# Designing a minibinder against a Burkholderia antitoxin domain protein

The target is the antitoxin Xre/MbcA/ParS-like toxin-binding domain-containing protein from the Burkholderia cepacia complex.

Target sequence: MIAGAVRREVTRQLLMIESQRESDSLRAVRAYARKVFGSTAIADRGLQRPSVRLGGESPVTWLQHHNDPAEVYGALDAIAYGTPV

Starting binder sequence: HLSLRELRRIQRRLSRRIRRLKRRFRRAERRENKAAGEYEEAKEEHGEEAPETKEALARFIRQARKARRVVEELGSTFDEMSDVVRRIEEAVAQ

Predicted structure:
Amino acid sequence: MIAGAVRREVTRQLLMIESQRESDSLRAVRAYARKVFGSTAIADRGLQRPSVRLGGESPVTWLQHHNDPAEVYGALDAIAYGTPV
Amino acid sequence: HLSLRELRRIQRRLSRRIRRLKRRFRRAERRENKAAGEYEEAKEEHGEEAPETKEALARFIRQARKARRVVEELGSTFDEMSDVVRRIEEAVAQ
């Protein structure tokens, strides 16, 4: 194994891990939205809705550009439960 | 042009309405699921064309329609809440 090939493989593995983490975040947020909105159709609409808290992006768009779902959960809670804004 | 205090009052009112609608939906969903099970039992025992099966299907359809109406009202109420939350966020950021 040449050192360059080892570095390329490690880099590829790290990118795979990061990609899986993003997919896990979106999957978790979708599951949460379905639970708190009570319907897949309502949840999908809420995940597509732009939010001031998310800088004008939707939850789905936010998670494409950010790895931290915390702001998404806060945005969903304000709508689903009326938590303080 | 609503004040922040008025917006938060509306948010609380909508939150209470959402809780009530979620309870109504859970009850409607249980009734729909029960009717669906009764339809499947009737179909298996008597066949799809039996009078008992047609009656069970009618009950299932009625319950499904009731559950759908509750979901629609819940969705409309979430849309109202989303607008209220947006207005609060804008007022707080000023």

Nothing here is measured in an assay: structures and effects on binding are all computed predictions.

## Mutant 1: F25->L + D79->L

In the starting design, binder F25 grazes target G38, and binder D79 forms salt bridges with target R45 and R49. Does putting leucine at both positions reduce predicted affinity?

Result: Yes, predicted affinity falls sharply, and the starting design remains the current lead. No reliable binding pose emerges. Losing a negative charge beside the arginines may be responsible, though the mutations are not separated.

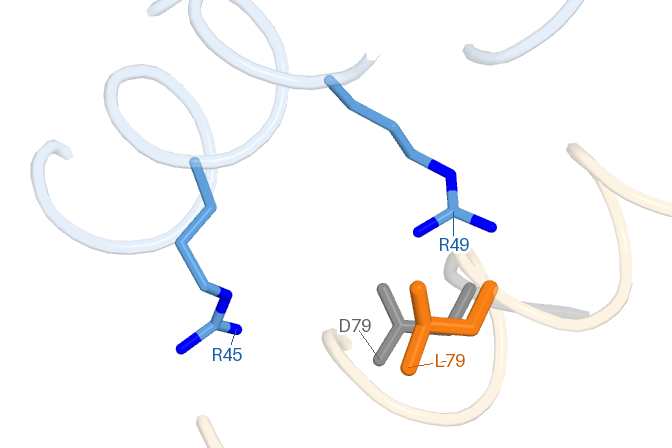
D79->L beside target R45 and R49, with the old side chain gray, the new one orange and target residues blue. In every panel, a dashed line is a polar contact in that particular model; a bond that most other predictions lack is treated as absent in the text.

## Mutant 2: Q11->S + V85->S

Binder Q11 rests on target G82 and hydrogen-bonds to the target backbone at T83, while binder V85 meets target A78. What affinity change is expected with two serines?

Result: A large predicted decrease. The binder cannot be placed with confidence. Serine may be too short to replace glutamine, too polar to replace valine, or both.

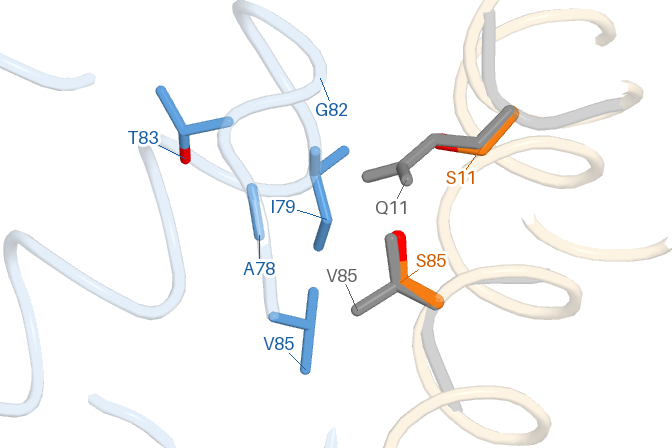
Q11->S + V85->S, overlaid on the earlier pose, near target A78, G82 and T83.

## Mutant 3: R8->W

Binder R8 hydrogen-bonds to the backbone of target V85. What does tryptophan here do to the modelled strength of the complex?

Result: It greatly weakens the modelled complex, leaving no dependable pose. A bulky ring probably cannot reproduce the bond made by arginine's flexible, charged tip.

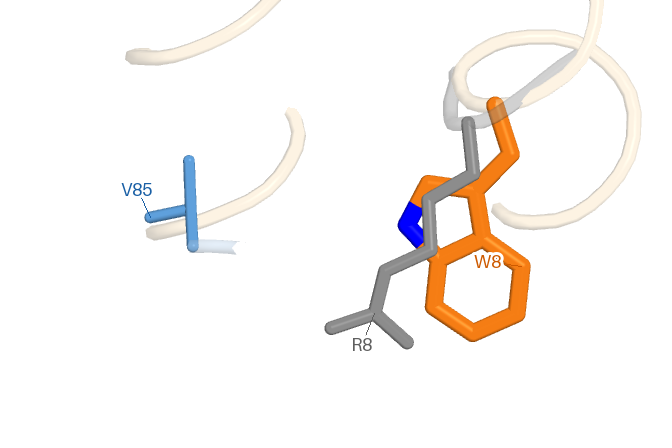
R8->W, overlaid on the earlier pose, beside target V85.

## Mutant 4: L74->N

Binder L74 lies against target I42. Does asparagine here reduce predicted affinity?

Result: Yes, predicted affinity drops steeply, and the binding pose becomes uncertain. Asparagine is close to leucine in size, so the likely problem is a polar amide facing a hydrophobic side chain.

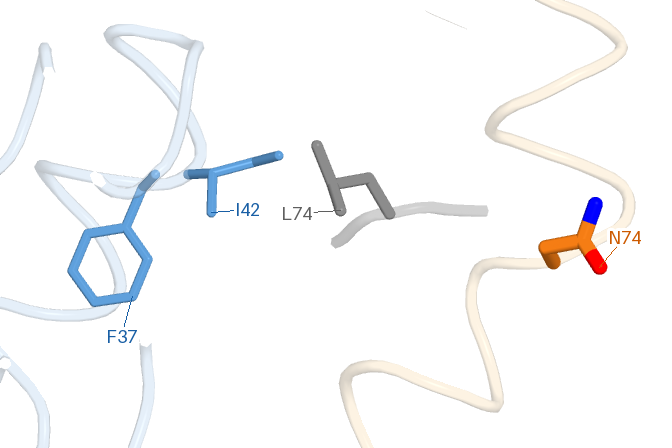
L74->N, overlaid on the earlier pose, near target F37 and I42.

## Mutant 5: S15->K

Binder S15, on the first helix, hydrogen-bonds to the backbone of target Y81. What is the expected affinity change with lysine?

Result: A large decrease is predicted, with no convincing pose. Serine bonds at close range, and there may be no room for a long lysine.

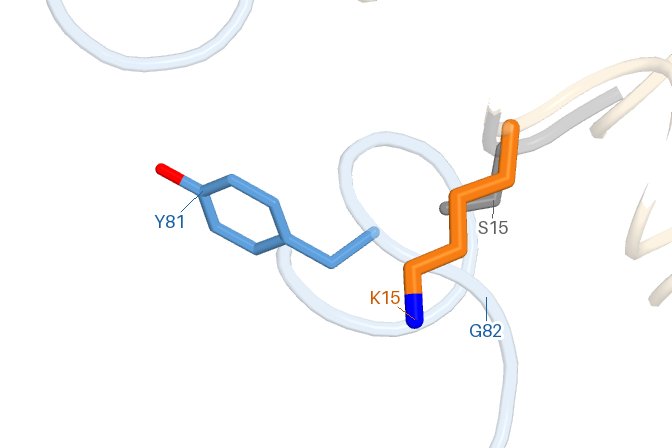
S15->K beside target Y81 and G82.

## Mutant 6: R86->D

Binder R86, on the second helix, only brushes target V52. What does aspartate do to the modelled strength of the complex?

Result: It greatly strengthens the modelled complex, and this mutant becomes the current lead. D86 sits against target V52 and hydrogen-bonds to its backbone. Binder E90 now meets that valine too, and binder F25 settles on target G38 and S39. Aspartate can accept a bond from a backbone NH, and its charge probably suits a target loop carrying R49 and R53.

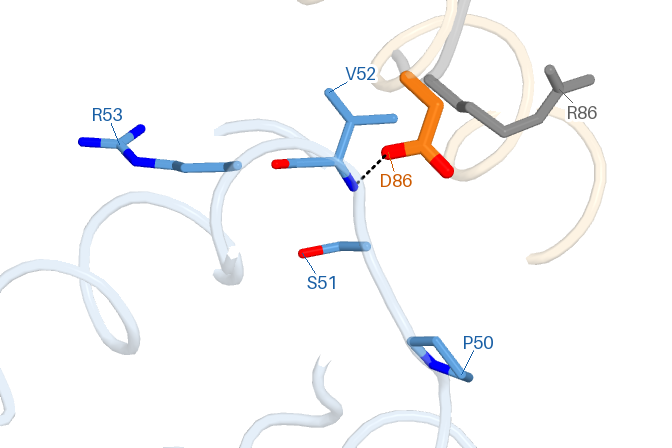
R86->D beside target P50, S51, V52 and R53.

## Mutant 7: K43->L + F78->Q

Binder K43 has no lasting target contact, whereas binder F78 nestles among target F37, I42 and I79. Does this pair of mutations reduce predicted affinity?

Result: Yes, predicted affinity decreases. L43 makes no lasting contact either, and Q78 retains only target F37. Lost hydrophobic packing is a plausible cause, though this pair alone cannot establish it.

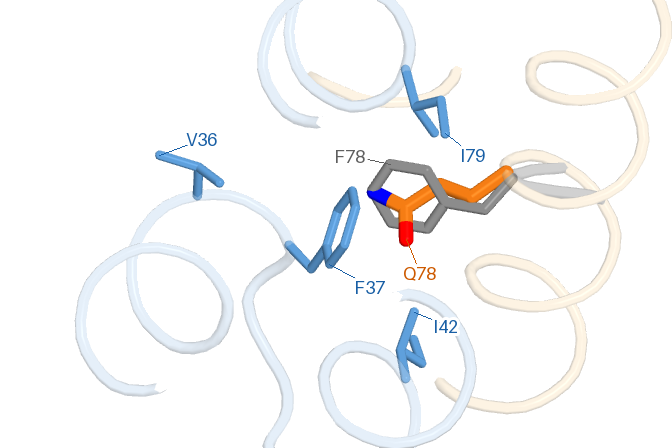
F78->Q near target F37, I42 and I79, with the old binder overlaid on the new pose.

## Mutant 8: F78->Q

The current lead still has F78 against target F37, I42 and I79. What affinity change is expected from glutamine alone?

Result: A large predicted decrease. Q78 again keeps only target F37, and new backbone bonds from binder Q11 and K22 do not compensate. This patch seems to need a large hydrophobic side chain. The contacts do not explain why the loss is milder alongside K43->L.

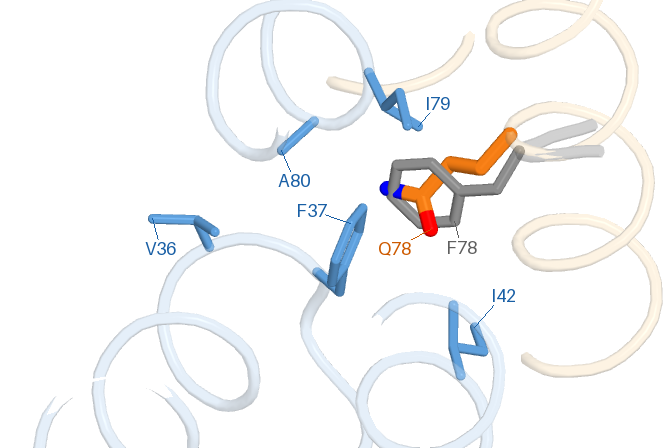
F78->Q among target V36, F37, I42, I79 and A80.

## Mutant 9: Q11->L + S82->H

Binder Q11 touches target G82 and bonds to the backbone of target T83, while binder S82 leans on target R49. What do these mutations do to the modelled complex?

Result: They weaken it severely in the prediction, and no trustworthy pose remains. Leucine cannot make glutamine's hydrogen bond, which may matter, but histidine's share is unresolved.

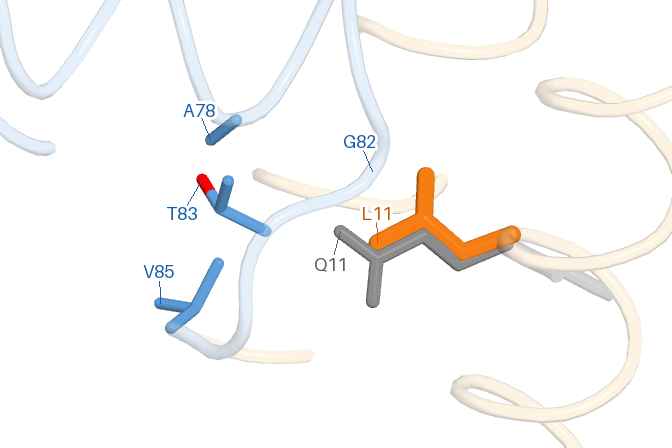
Q11->L, overlaid on the earlier pose, near target G82 and T83.

## Mutant 10: D86->E

Binder D86 contacts target V52 and bonds to its backbone. Does the longer glutamate reduce predicted affinity?

Result: Yes, predicted affinity declines. E86 preserves those contacts and binder E89 gains a backbone bond to target R53, but binder K22 loses target F37, and binder F25 loses target G38 and S39. The extra length may nudge the first helix out of position.

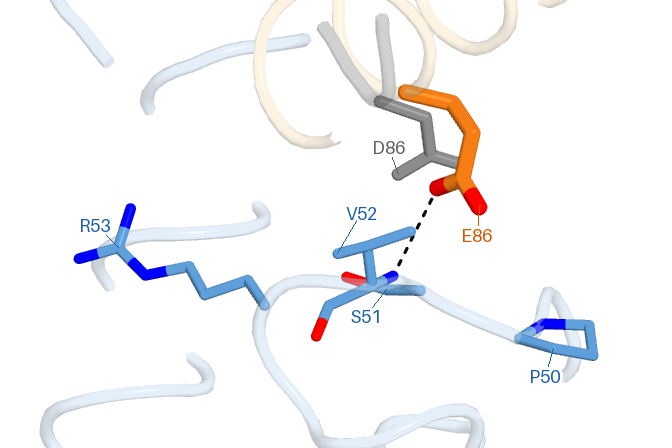
D86->E beside target P50, S51, V52 and R53.

## Mutant 11: F25->L + D79->G

Binder F25 covers target G38 and S39, and binder D79 pairs with target R45 and R49. What affinity change is expected for this mutant?

Result: A predicted decrease. L25 only skims target G38, G79 hardly reaches target R49, and binder G75 loses its backbone bond to target R45. Reduced packing, lost charge and glycine's flexibility within a helix could all contribute.

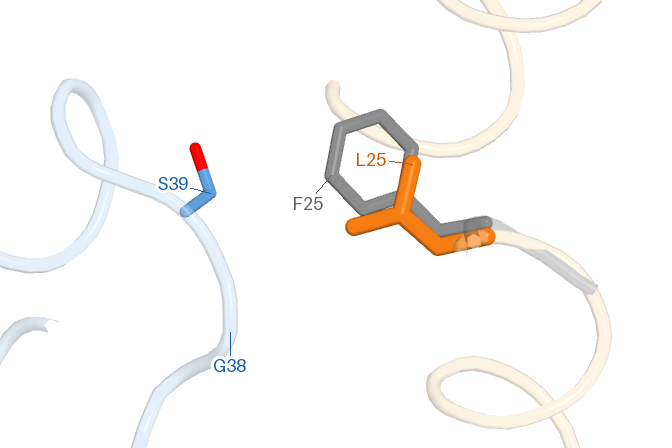
F25->L beside target G38 and S39.

## Mutant 12: L74->H + D79->P

Binder L74 meets target I42, and binder D79 forms salt bridges with target R45 and R49. What do histidine and proline do to the modelled complex?

Result: They greatly weaken the modelled complex, and its pose is unresolved. Proline probably distorts the second helix while removing the charge, and histidine may be too polar for target I42.

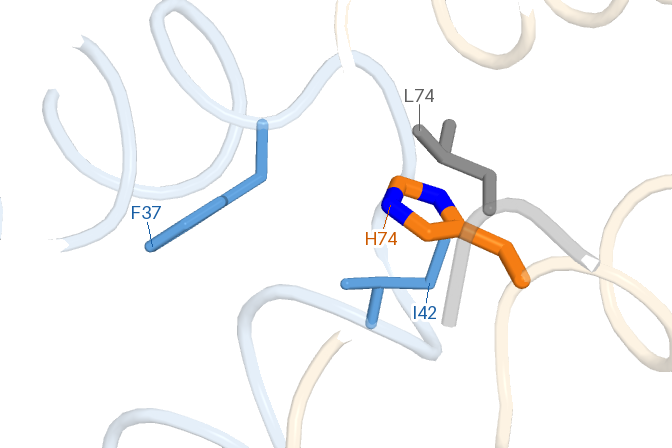
L74->H near target F37 and I42.

## Mutant 13: R8->V + F78->M

Binder R8 bonds to the backbone of target V85, and binder F78 contacts target F37, I42 and I79. Do these mutations reduce predicted affinity?

Result: Yes, predicted affinity falls. V8 touches target V85 without the hydrogen bond, while M78 keeps the ring's partners. Elsewhere, binder L74, V85 and I88 lose packing against target I42, I79 and V85, respectively. Either mutation could be loosening the fit.

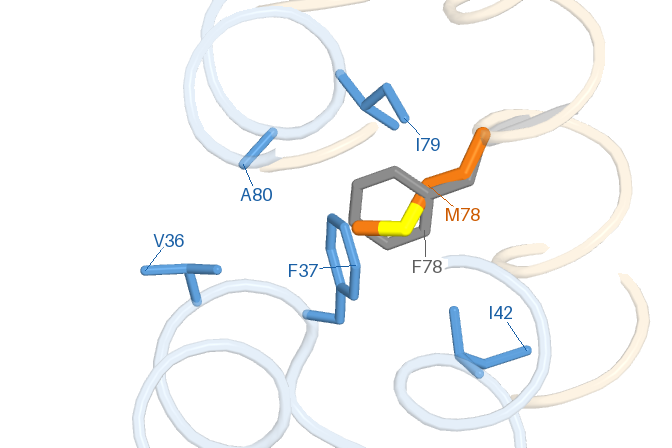
F78->M among target F37, I42 and I79.

## Mutant 14: I88->K + E90->H

Near the binder's C-terminus, I88 rests on target V85 and E90 on target V52. What is the expected affinity change with lysine and histidine?

Result: A large predicted decrease. K88 merely grazes target P84, and H90 scarcely meets target V52. Binder R8 and Q11 also lose their bonds to target V85 and T83, suggesting that the pair unsettles the hold on the target's tail.

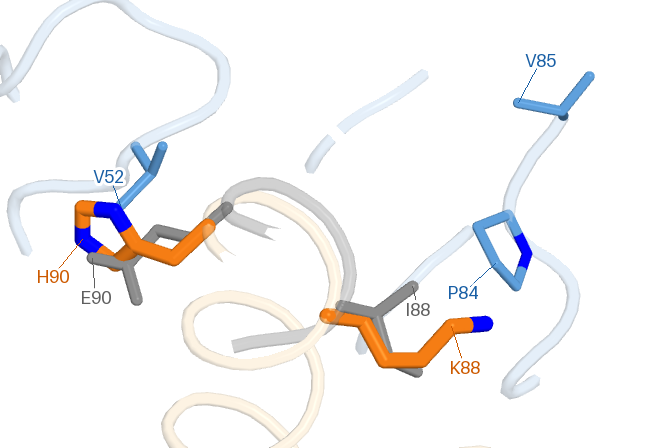
I88->K + E90->H near target V52, P84 and V85.

## Mutant 15: F25->Y + S82->H

Binder F25 lies over target G38 and S39, and binder S82 touches target R49. What do tyrosine and histidine do to the modelled complex?

Result: They strengthen it in the prediction, and both join D86 in the current lead. H82 spans target R49 and I79, while Y25 keeps only target G38, and binder K22 loses target F37. Histidine's greater reach may help, but neither mutation is isolated. Since H82 is tolerated here, Q11->L becomes the likelier cause of mutant 9's decline.

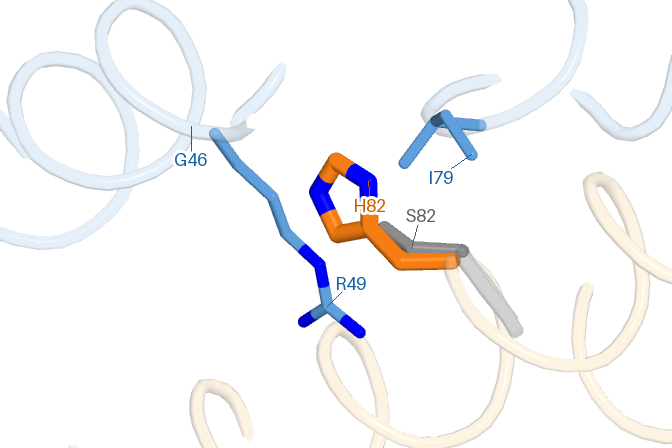
S82->H near target G46, R49 and I79.

## Mutant 16: R68->D + V71->E

Binder R68 makes no persistent target contact, and binder V71 lightly brushes target S39 and I42. Does making both acidic reduce predicted affinity?

Result: No, predicted affinity increases, and the current lead takes on both mutations. E71 hydrogen-bonds to target S39 and lies against it and target I42, while D68 has no persistent contact. Binder K22 picks up target F37 and A80, and binder Y25 reaches target S39, although binder D79 loses its salt bridge to target R45. Glutamate plausibly supplies both packing and a polar tip, but D68 may contribute indirectly.

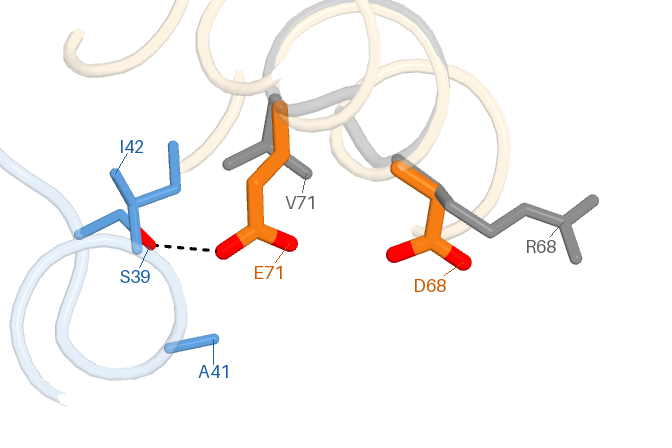
R68->D + V71->E with target S39, A41 and I42.

## Mutant 17: E71->D + V85->A

Binder E71 engages target S39 and I42, and binder V85 sits against target A78 and I79. What affinity change is expected from shortening both?

Result: A predicted decrease, so the current lead stands. D71 keeps the hydrogen bond to target S39 but loses the packing, and A85 hardly reaches target I79. Binder Q11, K22 and I88 also lose contacts. Side-chain length probably matters at one or both positions.

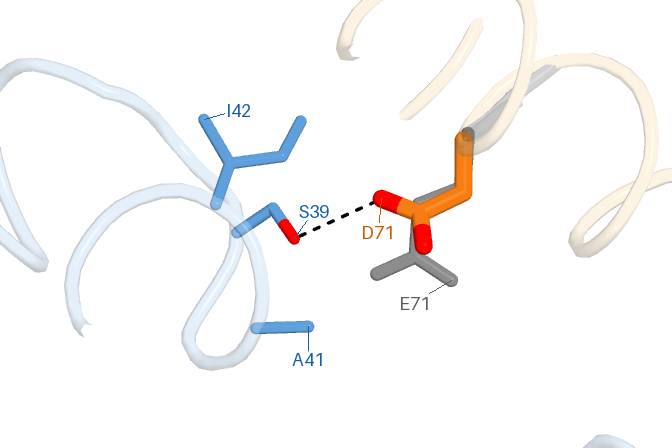
E71->D near target S39, A41 and I42, with the old binder overlaid on the new pose.

## What this target wants from a binder

The best design is mutant 16, carrying F25->Y + R68->D + V71->E + S82->H + R86->D. Its predicted binding is far better than the starting design's, and its interface is modelled with confidence.

Final binder sequence: HLSLRELRRIQRRLSRRIRRLKRRYRRAERRENKAAGEYEEAKEEHGEEAPETKEALARFIRQARKADRVEEELGSTFDEMHDVVDRIEEAVAQ

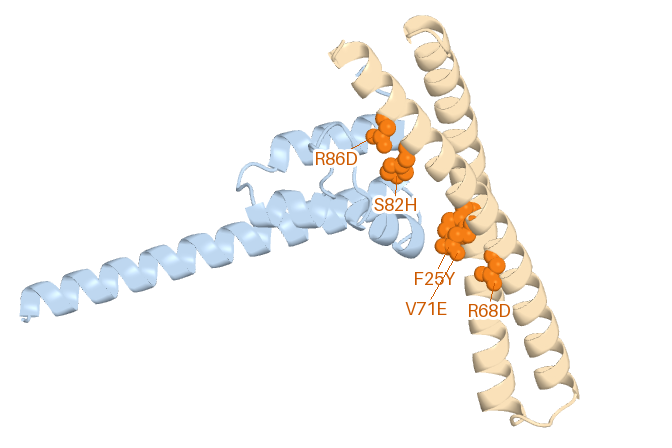
The final complex, with the target pale blue, the binder pale orange and side chains that differ from the start as orange spheres.

The predictions favor a hydrophobic center, with binder F78 against target F37, I42 and I79, and binder L74 on target I42. Paired mutations suggest keeping binder V85 and I88 hydrophobic too. On the binder's first helix, they favor R8, S15 and probably Q11, whose side chains hydrogen-bond to the backbone near the target's C-terminus.

Around that center, the clearest predicted gain is aspartate at binder position 86, which suits the backbone of target V52 better than arginine or glutamate. With evidence only from pairs, the predictions also favor binder E71 by target S39, binder D79 and H82 by target R49, and an aromatic ring at binder position 25 over target G38.

They disfavor polar replacements in the hydrophobic center, bulky substitutes for the backbone-bonding residues, and probably proline or glycine within the second helix.